# Design review: a minibinder against a Paenibacillus RmlD-like domain

The target is an RmlD-like substrate binding domain-containing protein from Paenibacillus, possibly just one domain of it. The site lies mainly near its N-terminus, spanning a helix, neighboring strands and their loops.

Target sequence: MTAKERALRVIVTGTEGELGNTLVYGTNEPGIAVLGFSRSGMDVNDLEHCRQVVKRYQADAVIHCEPALPIRNVALAANEFGAKLVYVIQGDASEAEKEIGPLAHRAYIVQLDRELAHSPEPNKELSTFLVRLVLTDNYGLYQLSASGELAWHAFKQHKTWRSSVR

Starting 84-residue binder: MSEEELKRVEELKAELKAAFEKMQENSGMTLYQLRRSKDPEDQKEYRRFMKNAKKIYKKLIAIVLDIDEDDVVNIFPVGDFRNQ

Predicted starting complex, target first:
């Protein structure tokens, strides 16, 4: 069953940042509702709190876009309750893959180059891209540059993704 | 959700986005920059946007979660940009 009678619920962590602000207020993707949480509304340092938020609000996906905040508890909560994970990073992709471990098969790791990560101008396009990823099963590593280049590398998806060939 | 409720959610999302874009166009700043500006006109624009955005967001989330609008504030502390 691929059709839903309700909006997909996307939790966004780190809503105090520029990208998080844009995800909450500036995103208008059909069929998606963004549930934005401040640090006090979802304490990513508290596994039980992360579990309760993801469970209570029946999140379909979590976008973690604040690099200063740890991912481990968010990833564990998302995995436990079957939510997809969008993990925005600036660092090493192999380290990020290890951090999220078993969730990798339902995760999108989005690696921003340094210039893109510190520029406010592309946040509109970036936020739309992140939200649209949730609508796909195109899990894997996405490498984005300020010049607009995009590379995508499927993780260990074996069945359904055709463009993962290259 | 009923078809009517889904349509209403999409309308509110569009209204929220339009308000957000208008604030950025009027100020030439992101929301984060606007909040931190020392210019009184920027602070006026920031407060105007936040008041409007909070109203729209509460209606939107209330429909999505099937709860009262009054309960949204107690659950989702949207717009909390205070320094630690």
């Amino acid at each position: 069953m691929t059709a839903k009678e309700r909006a997909l619920r996307v939790i966004v962590t780190g809503t105090e940042g520029e990208l998080g602000n844009t995800l909450v207020y500036g995103t208008n993707e059909p069929g998606i509702a963004v549930l934005g949480f401040s640090r006090s509304g979802m304490d990513v340092n508290d596994l039980e709190h992360c579990r309760q938020v993801v469970k209570r609000y029946q999140a379909d996906a979590v976008i973690h876009c604040e690099p200063a905040l740890p991912i481990r508890n968010v990833a564990l909560a998302a995995n436990e309750f079957g939510a997809k994970l969008v993990y925005v990073i600036q660092g090493d992709a192999s380290e990020a893959e290890k951090e999220i471990g078993p969730l990798a098969h339902r995760a999108y790791i989005v690696q921003l180059d340094r210039e893109l990560a510190h520029s406010p101008e592309p946040n509109k396009e970036l936020s739309t891209f992140l939200v649209r990823l949730v609508l796909t099963d195109n899990y894997g590593l996405y490498q984005l540059s300020a010049s607009g280049e995009l590379a995508w590398h499927a993780f260990k998806q074996h069945k359904t993704w055709r463009s993962s060939v290259r | 959700m009923s078809e009517e409720e889904l349509k209403r959610v999409e309308e509110l999302k569009a209204e929220l986005k339009a308000a957000f874009e208008k604030m950025q166009e009027n100020s030439g700043m992101t929301l984060y920059q606007l909040r931190r500006s020392k210019d009184p006109e920027d602070q006026k624009e920031y407060r105007r946007f936040m008041k409007n955005a909070k109203k729209i967001y509460k209606k939107l989330i209330a429909i999505v979660l099937d709860i009262d609008e009054d309960d949204v504030v107690n659950i989702f502390p949207v717009g909390d940009f205070r320094n630690q």

All structures and shifts in binding described here are computed, and none has been checked by experiment. Each variant is compared with the baseline, the best design up to that point.

## 1. Lys13Pro + Pro77Ile

Binder Lys13, in helix 1, rests on target Asn28 and hydrogen-bonds to the backbone of Glu29 and Ile32. The binder's loop residue Pro77 touches target Gly41. The variant comes out far behind in the prediction, with no reliable placement on the target. Proline cannot make lysine's hydrogen bonds and may disrupt the helix, though neither change is tested alone.

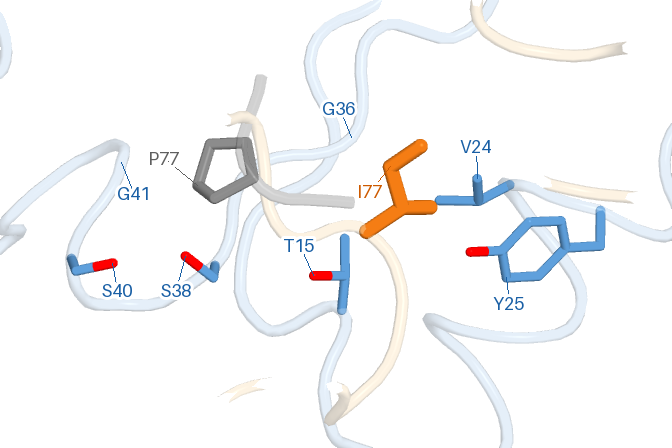
Pro77Ile overlaid on the earlier pose near target Ser38, Ser40 and Gly41, with the old side chain gray, the new one orange and target residues blue. In every panel, a dashed line is a polar contact in that particular model; the text follows the consensus of the predictions, so the two can differ.

## 2. Lys13Arg + Leu31Lys + Phe49Leu + Phe81Leu

Besides Lys13, this alters three binder residues around target Tyr25: Leu31 (helix 2) and Phe49 (helix 3) lie against it, and Phe81 (helix 4) grazes it. Leu31 also meets target Asn21. The prediction puts the variant far behind, again without a dependable binding mode. Introducing charge and removing bulk around the tyrosine may spoil its hydrophobic cover.

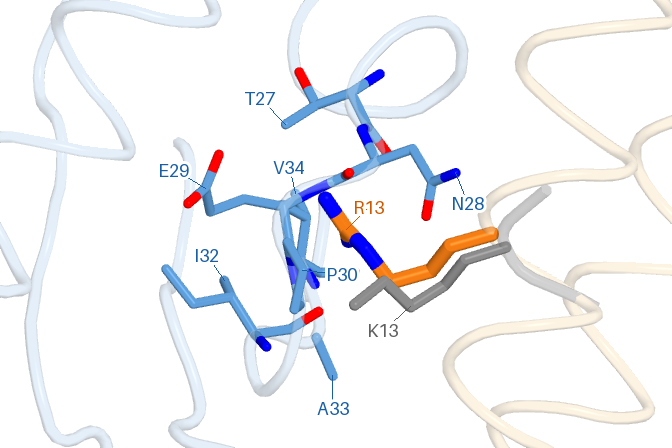
Lys13Arg overlaid on the earlier pose beside target Asn28, Glu29 and Ile32.

## 3. Pro77Tyr

The binder's contact with target Gly41 changes alone this time, and the variant comes out behind in the prediction. Tyr77 lies against target Ser38 and Ser40, with a backbone hydrogen bond to Ser38, while binder Leu65 leaves target Arg9. In this loop context, small polar serines may offer an aromatic ring little.

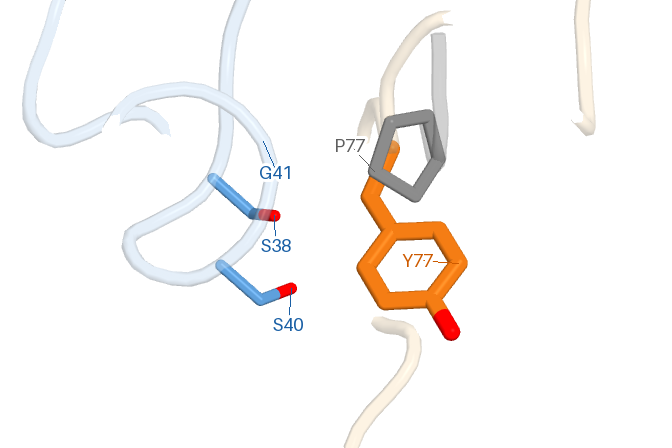
Pro77Tyr with target Ser38, Ser40 and Gly41.

## 4. Leu31Pro

Binder Leu31 spans target Asn21 and Tyr25. With proline there, the design falls far behind in the prediction. Pro31 keeps Asn21 but loses Tyr25, suggesting that leucine's reach to the ring matters; proline may also distort helix 2.

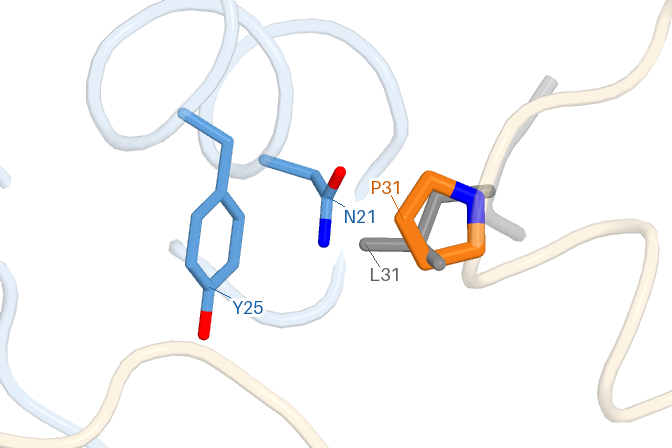
Leu31Pro with target Asn21 and Tyr25.

## 5. Glu10Asp + Phe20Tyr + Leu31Trp + Ile75Leu

In helix 1, binder Glu10 meets target Pro30 and the Gly31 backbone, and Phe20 covers target Thr22, Tyr25 and Gly26. Leu31 borders Tyr25, and loop residue Ile75 touches target Tyr57. This combination comes out far behind in the prediction. Binder Tyr20 gains hydrogen bonds to target Glu18 and Thr22, but the shorter Asp10 loses its bond, and Trp31 trades Tyr25 for target Glu16. These losses plausibly outweigh the gains.

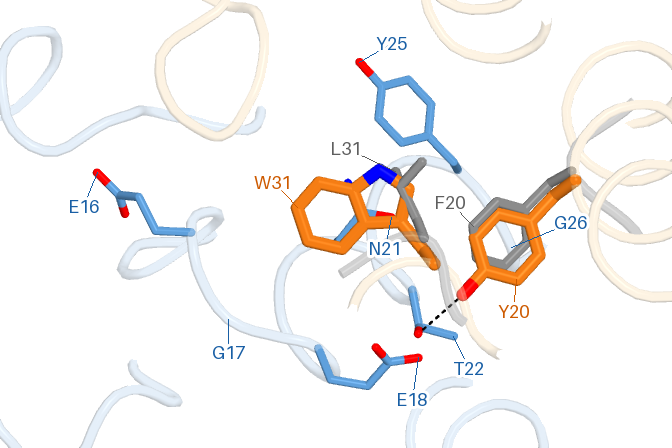
Phe20Tyr and Leu31Trp near target Glu16, Glu18, Asn21, Thr22 and Tyr25.

## 6. Leu60Tyr

Binder Leu60, in helix 3, has no lasting contact with the target. The variant comes out ahead in the prediction and becomes the baseline. Tyr60 settles against target Ala33 and hydrogen-bonds to the Val34 backbone, while binder Pro77 picks up target Thr15 and Val24. The longer side chain probably helps by reaching a strand that leucine misses.

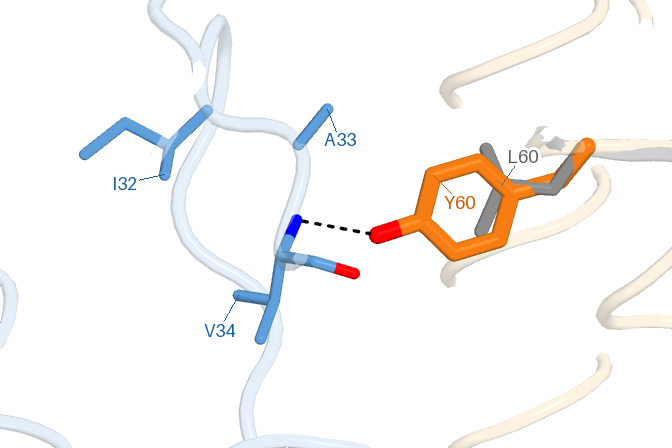
Leu60Tyr with target Ile32, Ala33 and Val34.

## 7. Lys17Ile + Leu31Phe

Binder Lys17, in helix 1, touches target Gly26 and Asn28 and sits near the like-charged target Lys124; Leu31 holds Asn21 and Tyr25. In the prediction, the pair lands behind. Ile17 removes the like charge and adds target Thr27, but binder Phe31 loses Tyr25 and Lys13 loses Asn28, which may cost more.

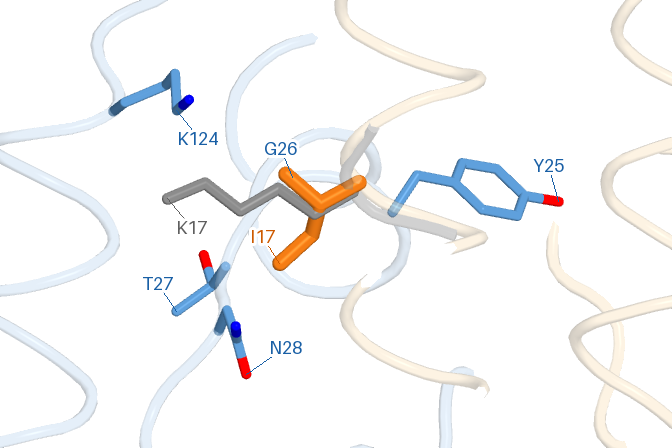
Lys17Ile near target Gly26, Thr27, Asn28 and Lys124.

## 8. Ile75Glu + Phe76Leu

In the baseline, binder Ile75 contacts target Leu35, Phe37 and Tyr57, and the Phe76 backbone hydrogen-bonds to target Gly36 and Ser38. The variant moves ahead in the prediction, and both changes carry forward. Glu75 forms a salt bridge with target Arg56, whereas Leu76 only brushes target Tyr57. The charge pair may compensate for the lost contacts, but its contribution is not isolated.

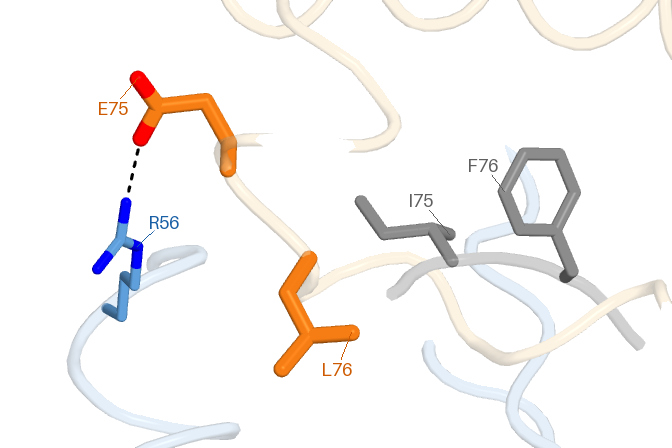
Ile75Glu + Phe76Leu near target Arg56, with the old binder overlaid on the new pose.

## 9. Val64Phe

Binder Val64, in helix 3, touches target Ala33 and bonds through its backbone to Arg9. Phenylalanine comes out far behind in the prediction. The ring contacts target Ala7, Arg9 and Ala33, but the binder shifts, and its N-terminal region loses target Glu5 and Pro30. The side chain seems too bulky for the original arrangement.

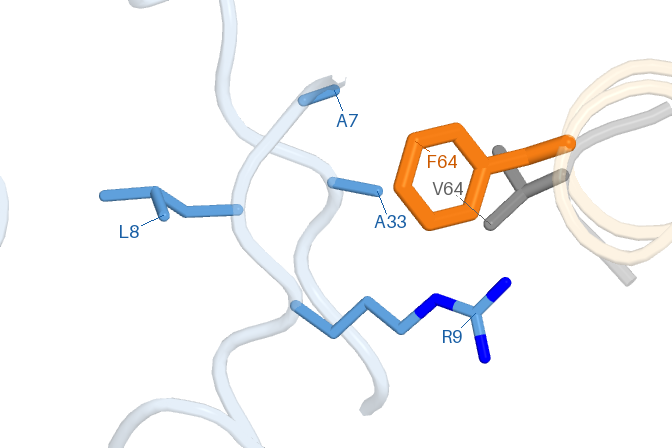
Val64Phe with target Ala7, Arg9 and Ala33.

## 10. Arg35Leu + Tyr60Phe

Binder Arg35, in helix 2, skims target Glu16, while Tyr60 engages Ala33 and the Val34 backbone. The prediction leaves this variant far behind. Leu35 makes no lasting contact, and Phe60 keeps Ala33 but lacks the hydroxyl to bond with Val34. Losing that bond, or the positive charge near Glu16, could be responsible.

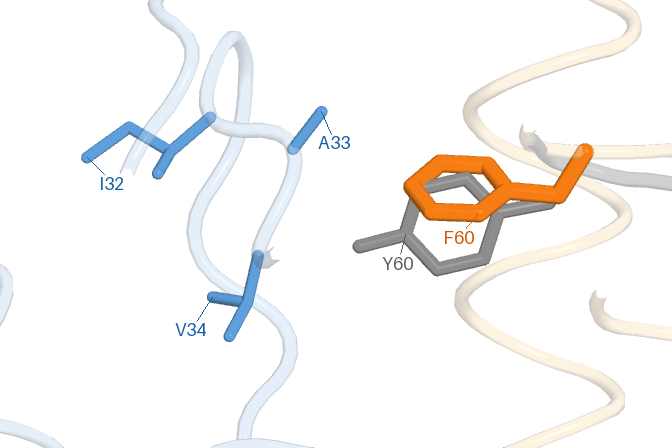
Tyr60Phe with target Ile32, Ala33 and Val34.

## 11. Phe20His + Leu31Gln + Phe49Arg + Asp80Ser

Binder Phe20, Leu31 and Phe49 all press on target Tyr25; Asp80, in helix 4, has no regular partner. The variant finishes far behind in the prediction. His20 retains Tyr25 and Gly26, but Gln31 and Arg49 disengage and the binder moves. Polar side chains likely make a poor enclosure for the ring.

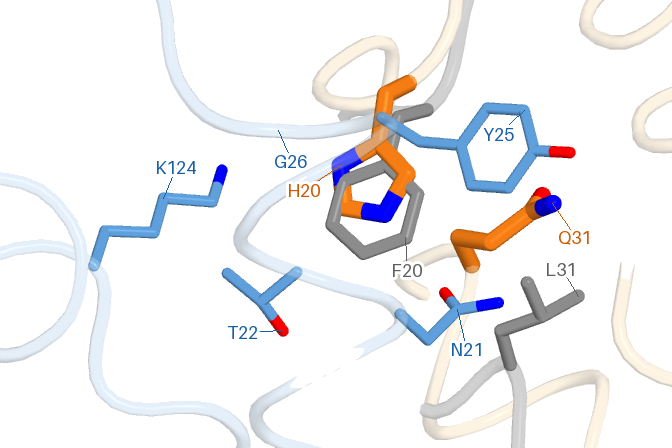
Phe20His and Leu31Gln near target Asn21, Thr22, Tyr25 and Gly26.

## 12. Ala14Tyr + Tyr60Phe

Binder Ala14, in helix 1, grazes target Asn28, and Tyr60 holds Ala33 and Val34. Together the changes come out far behind in the prediction. Tyr14 gains nothing, and Phe60 makes only glancing contact. Both Phe60 variants lose the Val34 bond, which points toward the hydroxyl without isolating it.

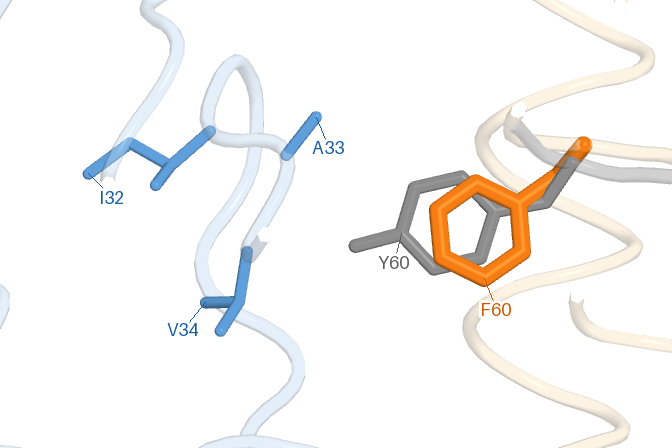
Tyr60Phe beside target Ala33 and Val34.

## 13. Leu6Met

Binder Leu6, early in helix 1, touches target Glu5. The variant comes out about level in the prediction, so the baseline stays. Met6 hardly reaches Glu5, suggesting a peripheral position. Binder Glu75 also loses its bridge to target Arg56, so that pair may be dispensable.

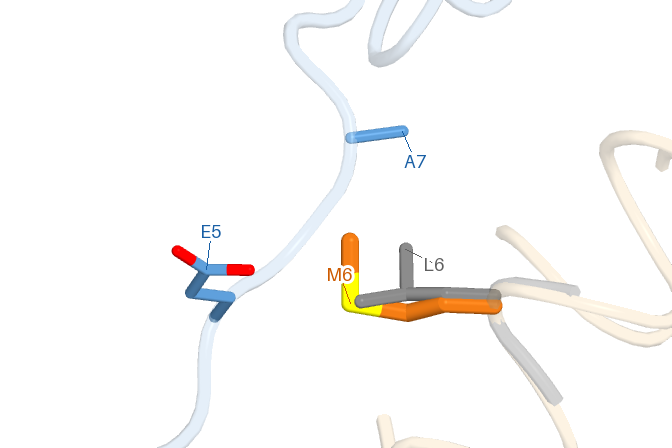
Leu6Met with target Glu5 and Ala7.

## 14. Val78Arg + Gln84Phe

Binder loop residue Val78 lightly touches target Gly36, and the terminal Gln84 has no stable contact. This variant drops far behind in the prediction. Neither new side chain engages, and the binder shifts, picking up target Glu121 and Pro122. The contacts do not explain why it moves.

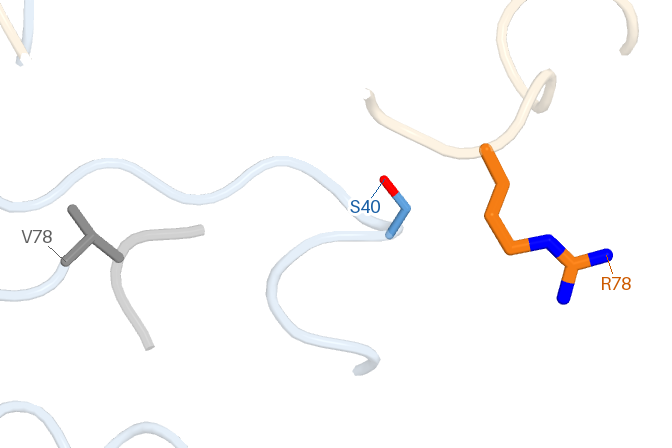
Val78Arg near target Ser40, with the old binder overlaid on the new pose.

## 15. Tyr32Val + Val73Pro + Pro77Tyr + Val78Asp

Binder Tyr32, in helix 2, lies on target Gly17 and Glu18. In the binder's loop, Val73 has no steady partner, while Pro77 and Val78 graze target Phe37 and Gly36, respectively. The variant comes out ahead in the prediction, and all four changes join the baseline.

Val32 keeps the old contacts, Pro73 reaches target Tyr57, and Asp78 stays unengaged. Binder Tyr77 now nestles against target Thr15, Val24, Tyr25 and Gly36, with a backbone hydrogen bond to Gly36. The altered loop may give this ring a more hydrophobic seat than in variant 3, though no single change can be credited.

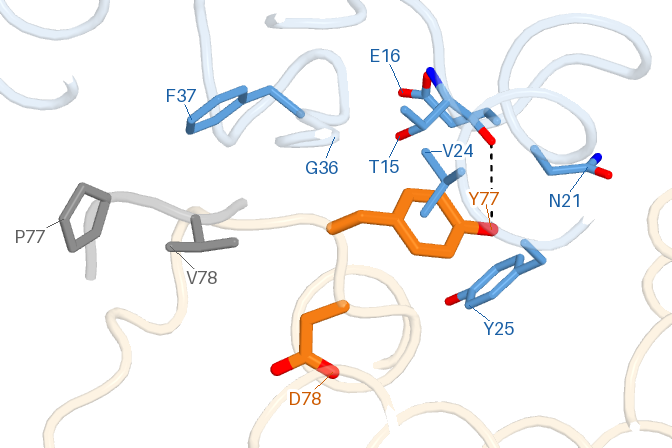
Pro77Tyr and Val78Asp near target Thr15, Val24, Tyr25 and Gly36, with the old binder overlaid on the new pose.

## 16. Leu31Ala + Leu65His

Binder Leu31 covers target Asn21 and Tyr25, and Leu65, in helix 3, touches target Tyr57. The prediction places the variant behind. His65 adds target Arg9, but Ala31 scarcely reaches Asn21 and misses Tyr25. Every replacement of Leu31 gives up that ring contact, making it a likely cause.

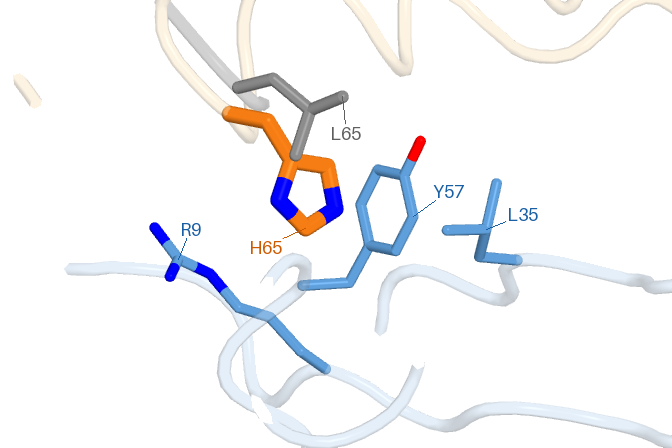
Leu65His with target Arg9, Leu35 and Tyr57.

## 17. Met1Asp + Phe20Thr + Tyr60Met + Tyr77Leu

Binder Met1 contacts target Glu5, Arg6 and Ala7. Phe20 and Tyr77 both meet target Tyr25, and Tyr60 bonds to the Val34 backbone. The variant comes out roughly even in the prediction and is not adopted. Asp1 and Leu77 disengage and Met60 only brushes the strand, while Thr20 hydrogen-bonds to the Tyr25 backbone and binder Met50 reaches that residue. The contacts do not clearly explain the tie, which cautions against calling any of these aromatics essential.

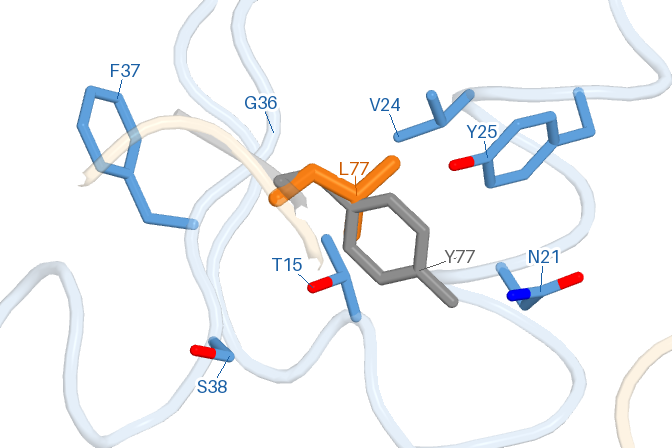
Tyr77Leu near target Thr15, Val24, Tyr25 and Gly36.

## What this target wants from a binder

Variant 15 is the best design overall, far ahead of the start in the prediction and with a confidently modelled interface. It carries Tyr32Val + Leu60Tyr + Val73Pro + Ile75Glu + Phe76Leu + Pro77Tyr + Val78Asp.

Final sequence: MSEEELKRVEELKAELKAAFEKMQENSGMTLVQLRRSKDPEDQKEYRRFMKNAKKIYKKYIAIVLDIDEDDVPNELYDGDFRNQ

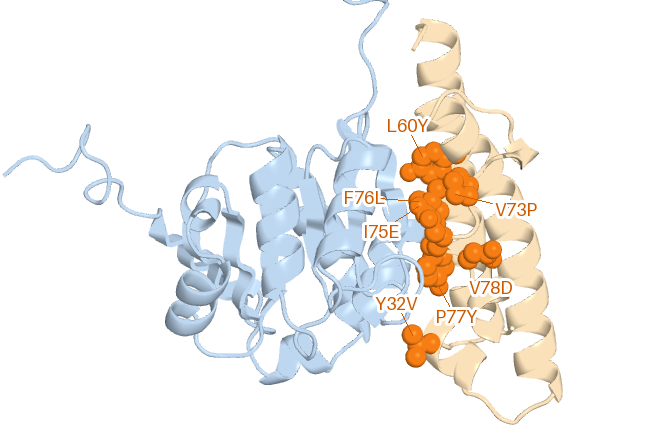
The final complex, with the target pale blue, the binder pale orange and side chains that differ from the start as orange spheres.

The predictions favor hydrophobic cover for target Tyr25, supplied by binder Leu16, Phe20, Leu31, Phe49 and Ala53, with leucine at 31 the most consistent preference. They also favor side chains that hydrogen-bond to exposed target backbone: binder Glu10 and Lys13 along target residues 29 to 32, and binder Tyr57 and Tyr60 at Val34 and Gly36. Tyr60 is the only gain traced to one change, although methionine is tolerated there in combination.

In the binder's loop, acidic Glu75 near target Arg56 and aromatic Tyr77 near target Val24 are favored only alongside other changes. The predictions argue against proline at binder helix positions 13 and 31, a bulky ring at 64, phenylalanine at 60 in the pairings tried, and making several residues around target Tyr25 polar at once.